Designing an antibody Fv against the molybdopterin synthase sulfur carrier subunit

The binder covers a patch of this Bacillaceae protein where greasy side chains on the β-strands lie beside loops bearing aromatic and acidic residues. Nothing here comes from a binding experiment: every structure and outcome is a prediction.

Target sequence: MIKILYFASMRDLTGKAEENIERMEWSVRELLQWAEETYPNFEKHSVLVAINEEYVTEDEKIRDGDVVVFIPPVSGG

Starting design: VH: EVQLVESGGGLVQPGGSLRLSCAASGFTSDTYRIHWVRQSPGKGLEWVARINLYLGTTRYADSVKGRFTISADTSKNTAYLQMNSLRAEDTAIYYCSRALIDEGRYMDYWGQGTLVTVSS VL: DIQMTQSPILLSASVGDRVTITCRASQDIMNLLAWYQQRTNGSPRLLIYSASNLQSGVPSRFSGSRSGTDFTLTISSLQPEDEADYYCQQYMKAPDTFGAGTKVEIK

Folding the sequences together gives this model.
């Protein structure tokens, strides 16, 4: 099970503070695709991903028990 | 206004212990991290430890693992650094700093620092 | 650990000059780099995050850029209050690491 935490604009976009996903193996790329398909206005190419508080690339694997955060793009002001 | 105030620094002998405090005010969320960063003439700025106030997770630099413990009391908006088995090379100004949990480990606010001197 | 190589160590310039400070990361850190200013007897202050984003309250004469693993802080027109030490910091991977610093002096 993977836990996703939502902060700032990601909470507004999803309507949730957190979500659990029942998947055994996912790449970050697959997670981003799932989020874009699940939530209107989620733009997979404009966010960064952290796993257990470390930034990762799209090729990283997400394992059971991992905590994932989407980092939205930062605009001025 | 966001403020971070360090306290608890002082002079201590090698092998001694000291507890630093970082009192945070001016914000009410627990969705941030507190970092300890130290500064010395020989080593410049060196990251020491962090605590995530939302998750309660901690991380340490290799140079302090097993000797230092970071903790927090969220009811007081205060983070602590317990320093044990102190060495001369731990002598530095210790800053606490804040980073928002949106995984920006850049430190948007810093305290004024507290001096720790480890000398016989 | 990711090494941050900062240059120059010391920069002496006149008010109004364009000043450029560079940092090179020992490996790819994407844009996960911050710039800090530290005035004499002060604590660090965030100037730039994500390589090029200006922190709120920082004058627009400060800017940052990235080319691969090379990062640049630019002050477009140096002011007297800009006399300080400047540090870069990568925050892609723990341990977070800082450049050795650049002292900017007004001559």
């Amino acid at each position: 099970m993977i836990k996703i935490l939502y902060f700032a604009s990601m909470r507004d976009l999803t309507g949730k503070a957190e979500e659990n996903i029942e998947r055994m193996e996912w790449s970050v790329r697959e997670l981003l695709q799932w989020a874009e398909e699940t939530y209107p206005n989620f733009e997979k190419h404009s966010v960064l991903v952290a796993i257990n508080e470390e930034y990762v690339t799209e090729d990283e694997k997400i394992r059971d028990g991992d905590v994932v955060v989407f980092i939205p793009p930062v605009s001025g002001g | 206004e966001v403020q971070l105030v360090e306290s608890g620094g002082g002079l201590v002998q090698p092998g001694g212990s000291l507890r630093l405090s970082c009192a945070a005010s001016g914000f009410t969320s627990d969705t941030y991290r507190i970092h300890w960063v130290r500064q010395s003439p020989g080593k410049g700025l060196e990251w020491v430890a962090r605590i995530n106030l939302y998750l309660g997770t901690t991380r340490y630099a290799d140079s302090v693992k097993g000797r230092f413990t970071i903790s927090a009391d969220t009811s007081k908006n205060t983070a602590y650094l317990q320093m044990n088995s102190l060495r001369a090379e731990d002598t530095a100004i210790y800053y606490c700093s804040r980073a928002l949990i949106d995984e920006g480990r850049y430190m948007d606010y810093w305290g004024q620092g507290t001096l720790v001197t480890v000398s016989s | 650990d990711i090494q941050m190589t900062q240059s120059p160590i010391l920069l002496s310039a006149s008010v109004g000059d364009r000043v450029t400070i560079t940092c090179r990361a020992s490996q790819d850190i994407m844009n996960l780099l911050a710039w800090y200013q530290q005035r004499t007897n002060g604590s660090p202050r965030l100037l730039i995050y994500s390589a090029s984003n200006l922190q709120s309250g920082v004058p627009s004469r400060f800017s940052g850029s990235r080319s691969g693993t090379d990062f640049t802080l630019t002050i477009s027109s140096l002011q007297p209050e800009d006399e300080a030490d400047y540090y870069c910091q990568q925050y892609m991977k723990a341990p977070d690491t800082f450049g050795a610093g650049t002292k900017v002096e007004i001559k």

Residues are numbered sequentially along each chain, without an antibody numbering scheme. Each step makes one or more substitutions in the incumbent, the best design so far, and is judged against it.

1. Q: What happens when light-chain alanine 94 is changed to valine? A: Predicted affinity stays about level. This CDR-L3 residue hydrogen-bonds to the target's Glu54 through its backbone, which valine does equally well. The larger side chain also rests against Glu54, while heavy-chain Arg50 loses its salt bridge to that glutamate. Alanine stays.

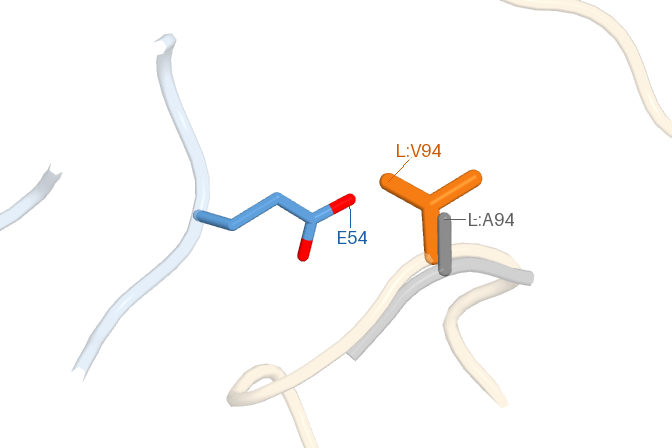
Light-chain alanine 94 to valine beside target Glu54, with the old side chain gray, the new one orange and the target blue. In every panel, a dashed line is a polar contact in that particular model; some don't hold up in repeat predictions, and the text doesn't count them.

2. Q: How does the design fare with heavy-chain tyrosine 54 to histidine and leucine 55 to histidine? A: The pair is strongly disfavored by the calculation and is dropped. In the incumbent's CDR-H2, Tyr54 lies against the target's Leu5 and Phe7, and Leu55 against its Leu5 and Glu53. The variant has no reliable pose. Polar histidines probably cover this greasy spot poorly, though neither can be blamed individually.

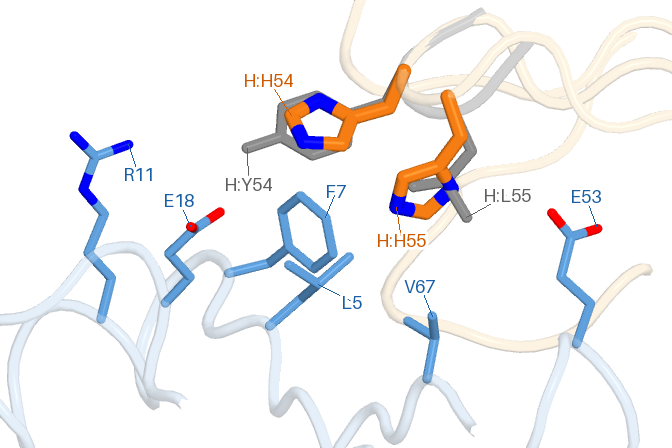
Heavy-chain tyrosine 54 and leucine 55, each changed to histidine, with target Leu5, Phe7 and Glu53.

3. Q: What comes of heavy-chain tyrosine 54 to threonine together with light-chain leucine 32 to methionine? A: Predicted affinity decreases, and the incumbent stands. Threonine may be too short to reach the target's Leu5 and Phe7 as the tyrosine does. In CDR-L1, methionine puts a longer, more flexible chain where leucine meets the target's Tyr55. Either could be responsible, and the pose is too uncertain to show new contacts.

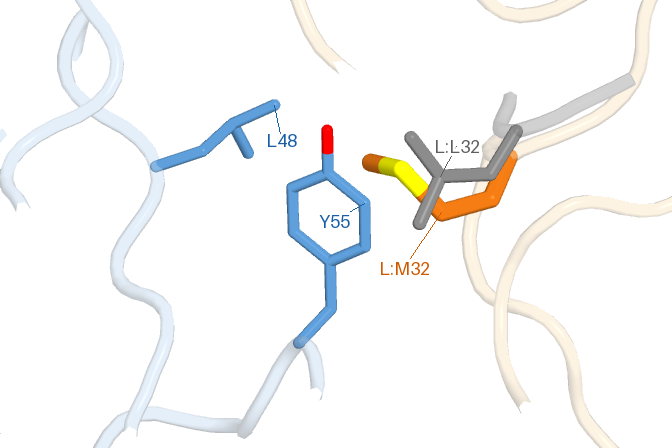
Light-chain leucine 32 to methionine, with target Leu48 and Tyr55.

4. Q: What is the effect of heavy-chain asparagine 52 to phenylalanine with leucine 55 to threonine? A: The combination is computed to be unfavorable and is set aside. Asn52 in CDR-H2 both touches and hydrogen-bonds to the target's Glu53, and a phenylalanine side chain cannot make that bond. Threonine also offers less nonpolar surface than leucine to the target's Leu5. Both explanations are inferences, since no dependable pose emerges.

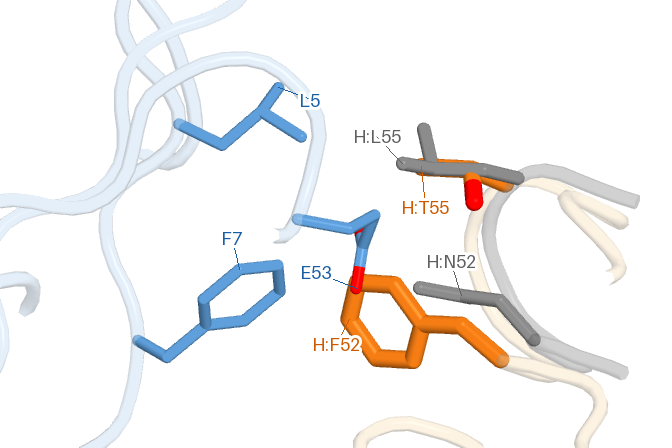
Heavy-chain asparagine 52 to phenylalanine and leucine 55 to threonine, with target Leu5, Phe7 and Glu53.

5. Q: Where does heavy-chain glycine 104 to lysine lead? A: The calculation shows no clear preference, so glycine remains. This CDR-H3 glycine grazes the target's Tyr55, and lysine only brushes Tyr55, Ile71 and Pro72. Heavy-chain Tyr54 gains a hydrogen bond to target Glu18 but leaves Phe7, and heavy-chain Glu103 presses against the like-charged target Glu53. Heavy-chain Arg50 and Leu55 lose their contacts with target Glu54 and Glu53, respectively. The gains and losses seem to cancel.

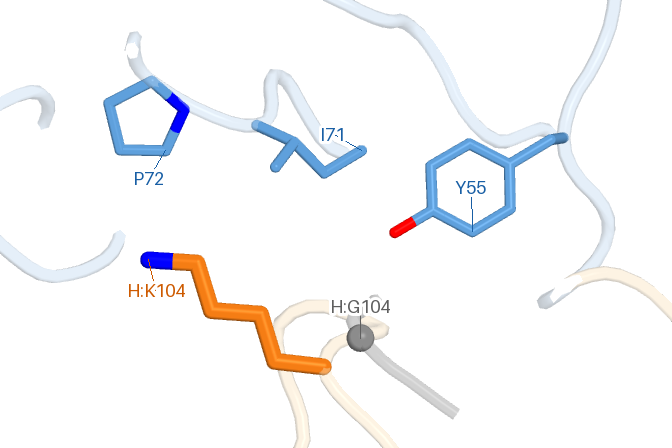
Heavy-chain glycine 104 to lysine, with target Tyr55, Ile71 and Pro72.

6. Q: What about heavy-chain isoleucine 101 to phenylalanine? A: It is computed to be roughly neutral and is not kept. From CDR-H3, the ring preserves isoleucine's contact with the target's Phe7 and extends to Val69. Meanwhile heavy-chain Leu55 slips off target Leu5, and heavy-chain Arg50 loses target Glu54. Either hydrophobic side chain appears to suit this spot.

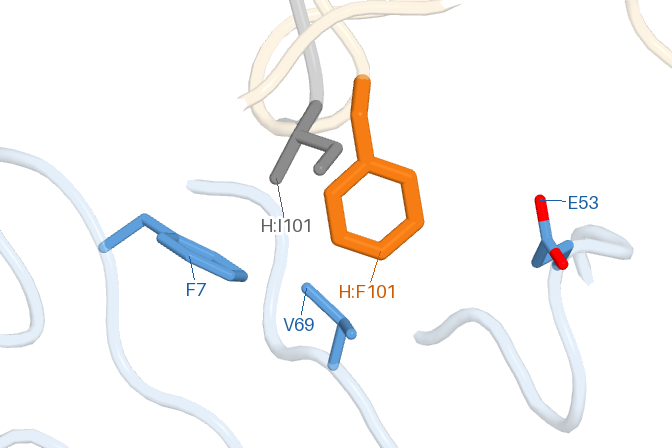
Heavy-chain isoleucine 101 to phenylalanine, with target Phe7, Glu53 and Val69.

7. Q: What follows from light-chain asparagine 53 to aspartate? A: Predicted affinity hardly moves. The CDR-L2 asparagine only skims the target's Val74, and aspartate makes no lasting contact. A position so peripheral probably has little influence. The incumbent is unchanged.

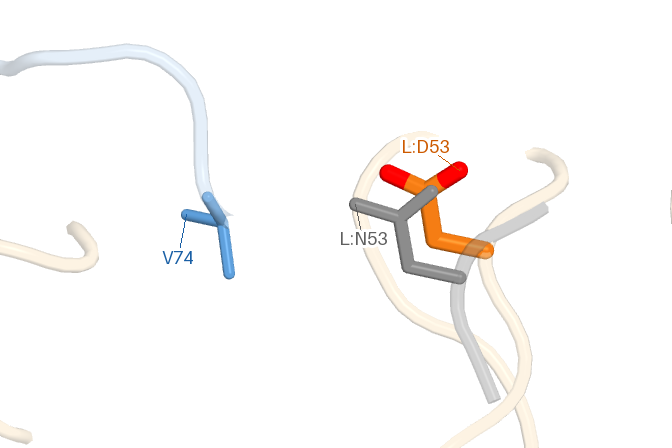
Light-chain asparagine 53 to aspartate, with target Val74.

8. Q: How does heavy-chain leucine 55 to tyrosine turn out? A: It is expected to hurt badly and is discarded. Leucine fits against the target's Leu5 and Glu53, whereas the tyrosine variant cannot be placed with confidence. This substitution is made alone, so the position itself matters. A bulky, rigid ring may not fit the space that leucine fills.

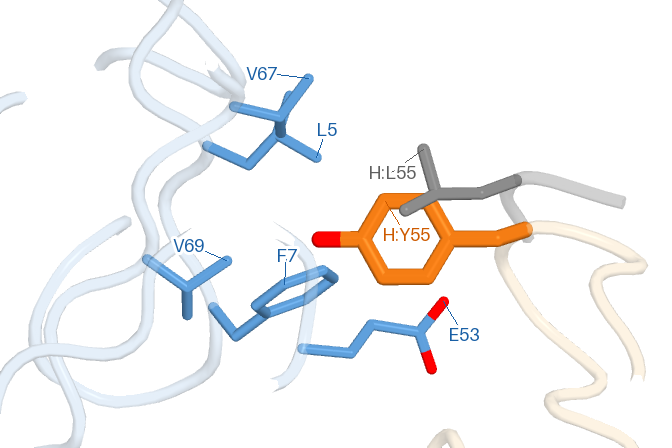
Heavy-chain leucine 55 to tyrosine, with target Leu5, Phe7, Glu53, Val67 and Val69.

9. Q: What results from heavy-chain threonine 31 to leucine? A: The calculation rates the two about equally, and threonine stays. Both sit against the target's Phe7 from CDR-H1, so the extra hydrophobic bulk apparently adds little. A backbone hydrogen bond also appears between light-chain Met92 and target Tyr55, without shifting the outcome.

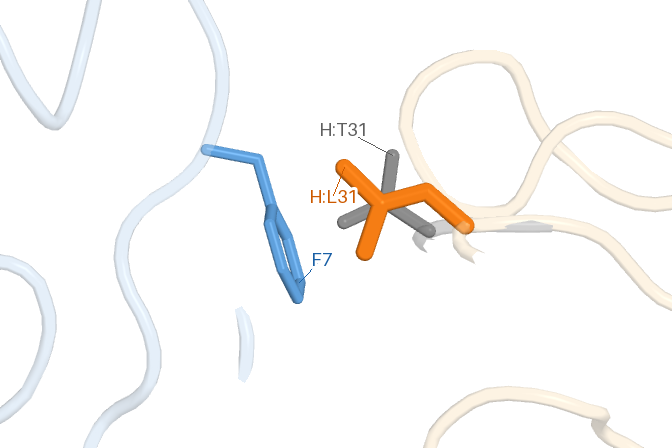
Heavy-chain threonine 31 to leucine, with target Phe7.

10. Q: What does light-chain lysine 93 to arginine do? A: It is expected neither to help nor to hurt. The CDR-L3 lysine makes glancing contact with the target's Glu54, and arginine just reaches Glu54, Tyr55 and Glu60. Light-chain Met92 again bonds to the backbone of target Tyr55. The charge is conserved and the arginine forms no salt bridge, which may explain the tie. Lysine is retained.

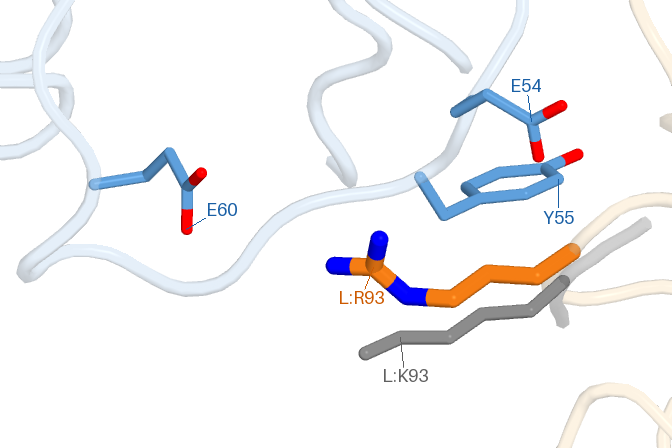
Light-chain lysine 93 to arginine, with target Glu54, Tyr55 and Glu60.

11. Q: What happens with light-chain leucine 32 to asparagine plus tyrosine 49 to phenylalanine? A: Together they are disfavored by the calculation and are left behind. Asparagine puts a polar amide where leucine lies against the target's Tyr55. Phenylalanine removes the hydroxyl from a framework residue that touches the target's Val74. Losing nonpolar contact with Tyr55 is a plausible cause, but the pose is uncertain and the substitutions cannot be separated.

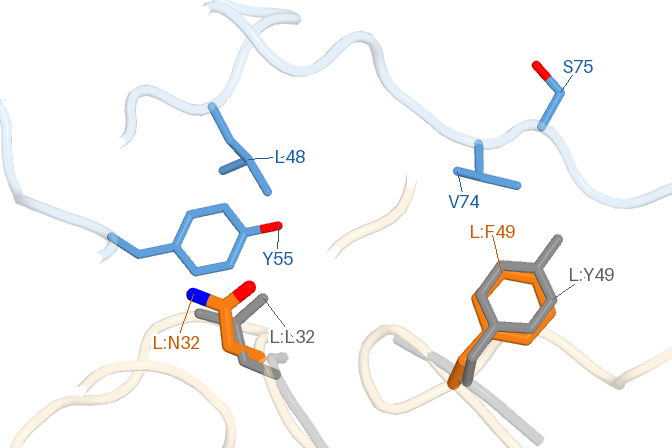
Light-chain leucine 32 to asparagine and tyrosine 49 to phenylalanine, with target Leu48, Tyr55, Val74 and Ser75.

12. Q: How does light-chain leucine 32 to valine fare? A: Predicted affinity increases sharply, and this design becomes the incumbent. Valine still lies against the target's Tyr55, while light-chain Met30 now meets target Thr57 and light-chain Met92 bonds to the backbone of Tyr55. Heavy-chain Glu103 gains a hydrogen bond to target Ser75. Heavy-chain Arg50 and Arg105 lose their salt bridges to target Glu54, and Arg105 also releases the backbone of Glu53. A shorter side chain that stays nonpolar may let the light chain settle closer, which methionine and asparagine would not be expected to achieve.

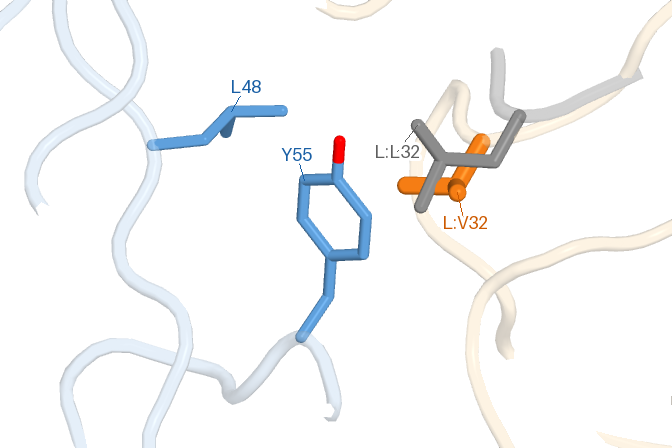
Light-chain leucine 32 to valine, with target Leu48 and Tyr55.

13. Q: What is the outcome of heavy-chain leucine 55 to asparagine? A: It is computed to be highly unfavorable, so leucine stays. In this incumbent the leucine rests on the target's Glu53, which asparagine scarcely reaches. A new salt bridge from heavy-chain Arg50 to Glu53 does not make up for it. Taken with the tyrosine result and the paired histidine and threonine results, this suggests that both leucine's shape and its greasiness matter.

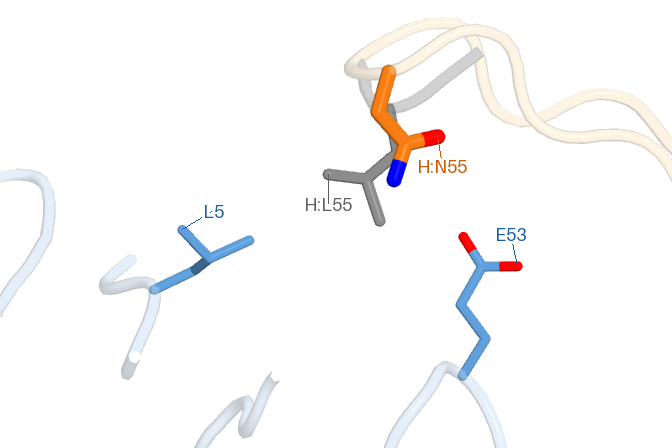
Heavy-chain leucine 55 to asparagine, with target Leu5 and Glu53.

14. Q: What comes of heavy-chain arginine 33 to glutamine with arginine 105 to methionine? A: The pair is favored by the calculation and is carried forward. In CDR-H1, glutamine replaces a salt bridge to the target's Glu53 with a hydrogen bond. In CDR-H3, methionine gives up arginine's hydrogen bond to target Ser75 and nestles against Glu53 and Tyr55. Heavy-chain Arg50 now pairs with target Glu53, the backbone of heavy-chain Gly104 bonds to target Tyr55, and light-chain Tyr49 meets target Val74. Heavy-chain Leu55 and Glu103 lose target Glu53 and Ser75, respectively. Closer packing around Tyr55 may explain the gain, but neither substitution can be credited alone.

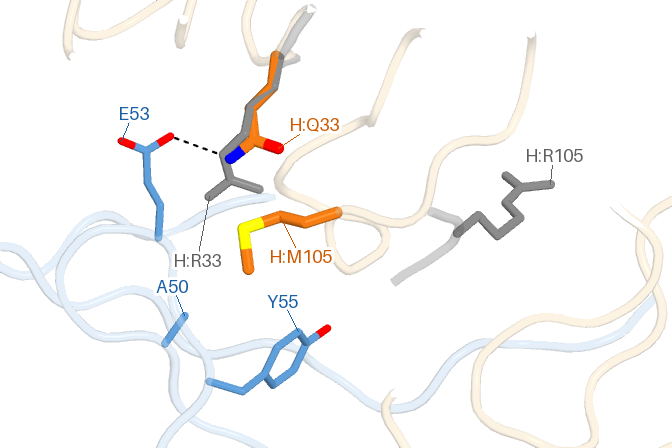
Heavy-chain arginine 33 to glutamine and arginine 105 to methionine, with target Ala50, Glu53 and Tyr55 and the old binder laid onto the new pose.

15. Q: What does heavy-chain glycine 104 to aspartate bring? A: It is expected to help and joins the incumbent. Glycine bonds to the target's Tyr55 through its backbone. Aspartate also hydrogen-bonds to Tyr55, and the backbone of neighboring heavy-chain Met105 now does too. A short hydrogen-bond acceptor probably helps hold CDR-H3 against the tyrosine. The long lysine only brushed it, though in an earlier incumbent.

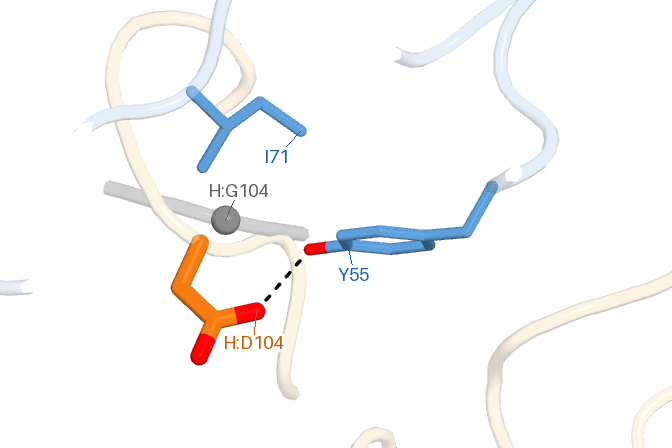
Heavy-chain glycine 104 to aspartate, with target Tyr55 and Ile71.

The best design overall is the one from step 15, with light-chain Val32 and heavy-chain Gln33, Asp104 and Met105. Its predicted affinity is far above that of the starting design, and its interface is modelled with confidence.

Final design: VH: EVQLVESGGGLVQPGGSLRLSCAASGFTSDTYQIHWVRQSPGKGLEWVARINLYLGTTRYADSVKGRFTISADTSKNTAYLQMNSLRAEDTAIYYCSRALIDEDMYMDYWGQGTLVTVSS VL: DIQMTQSPILLSASVGDRVTITCRASQDIMNVLAWYQQRTNGSPRLLIYSASNLQSGVPSRFSGSRSGTDFTLTISSLQPEDEADYYCQQYMKAPDTFGAGTKVEIK

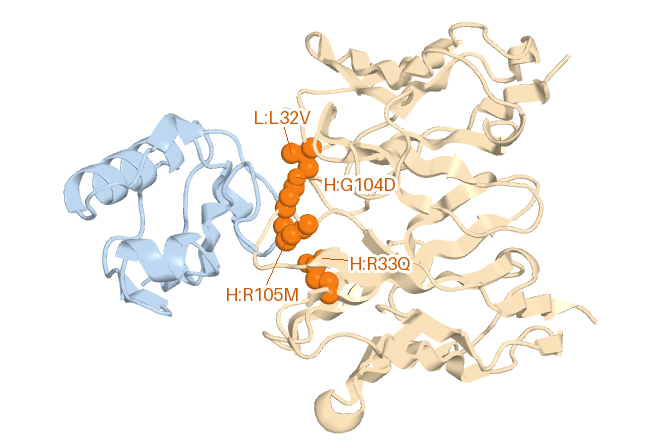
The final complex, with the target pale blue, the binder pale orange and the side chains that differ from the start as orange spheres.

Against this target, the predictions favor enclosing its Tyr55. Light-chain Met30, Val32, Tyr91 and Met92 and heavy-chain Met105 supply the packing, with a small nonpolar side chain preferred at light-chain 32. Heavy-chain Asp104 and Met105 and light-chain Met92 and Lys93 add hydrogen bonds.

The target's Leu5 and Phe7 call for hydrophobic cover, chiefly from leucine at heavy-chain 55, tyrosine at 54 and isoleucine or phenylalanine at 101. Heavy-chain Thr31 and Asp102 also touch Phe7. The target's Glu53 is served by neutral hydrogen-bond donors at heavy-chain Gln33, Asn52 and Thr57. Its Glu54 takes a salt bridge from heavy-chain Arg59 and a backbone hydrogen bond from light-chain Ala94.

The predictions argue most clearly against polar or bulky replacements at heavy-chain 55. Paired substitutions also counsel caution about removing heavy-chain Tyr54 or Asn52, or putting a long or polar residue at light-chain 32. Acidic as this patch is, the favored design gives up two arginines, and close fit seems to count for more than positive charge.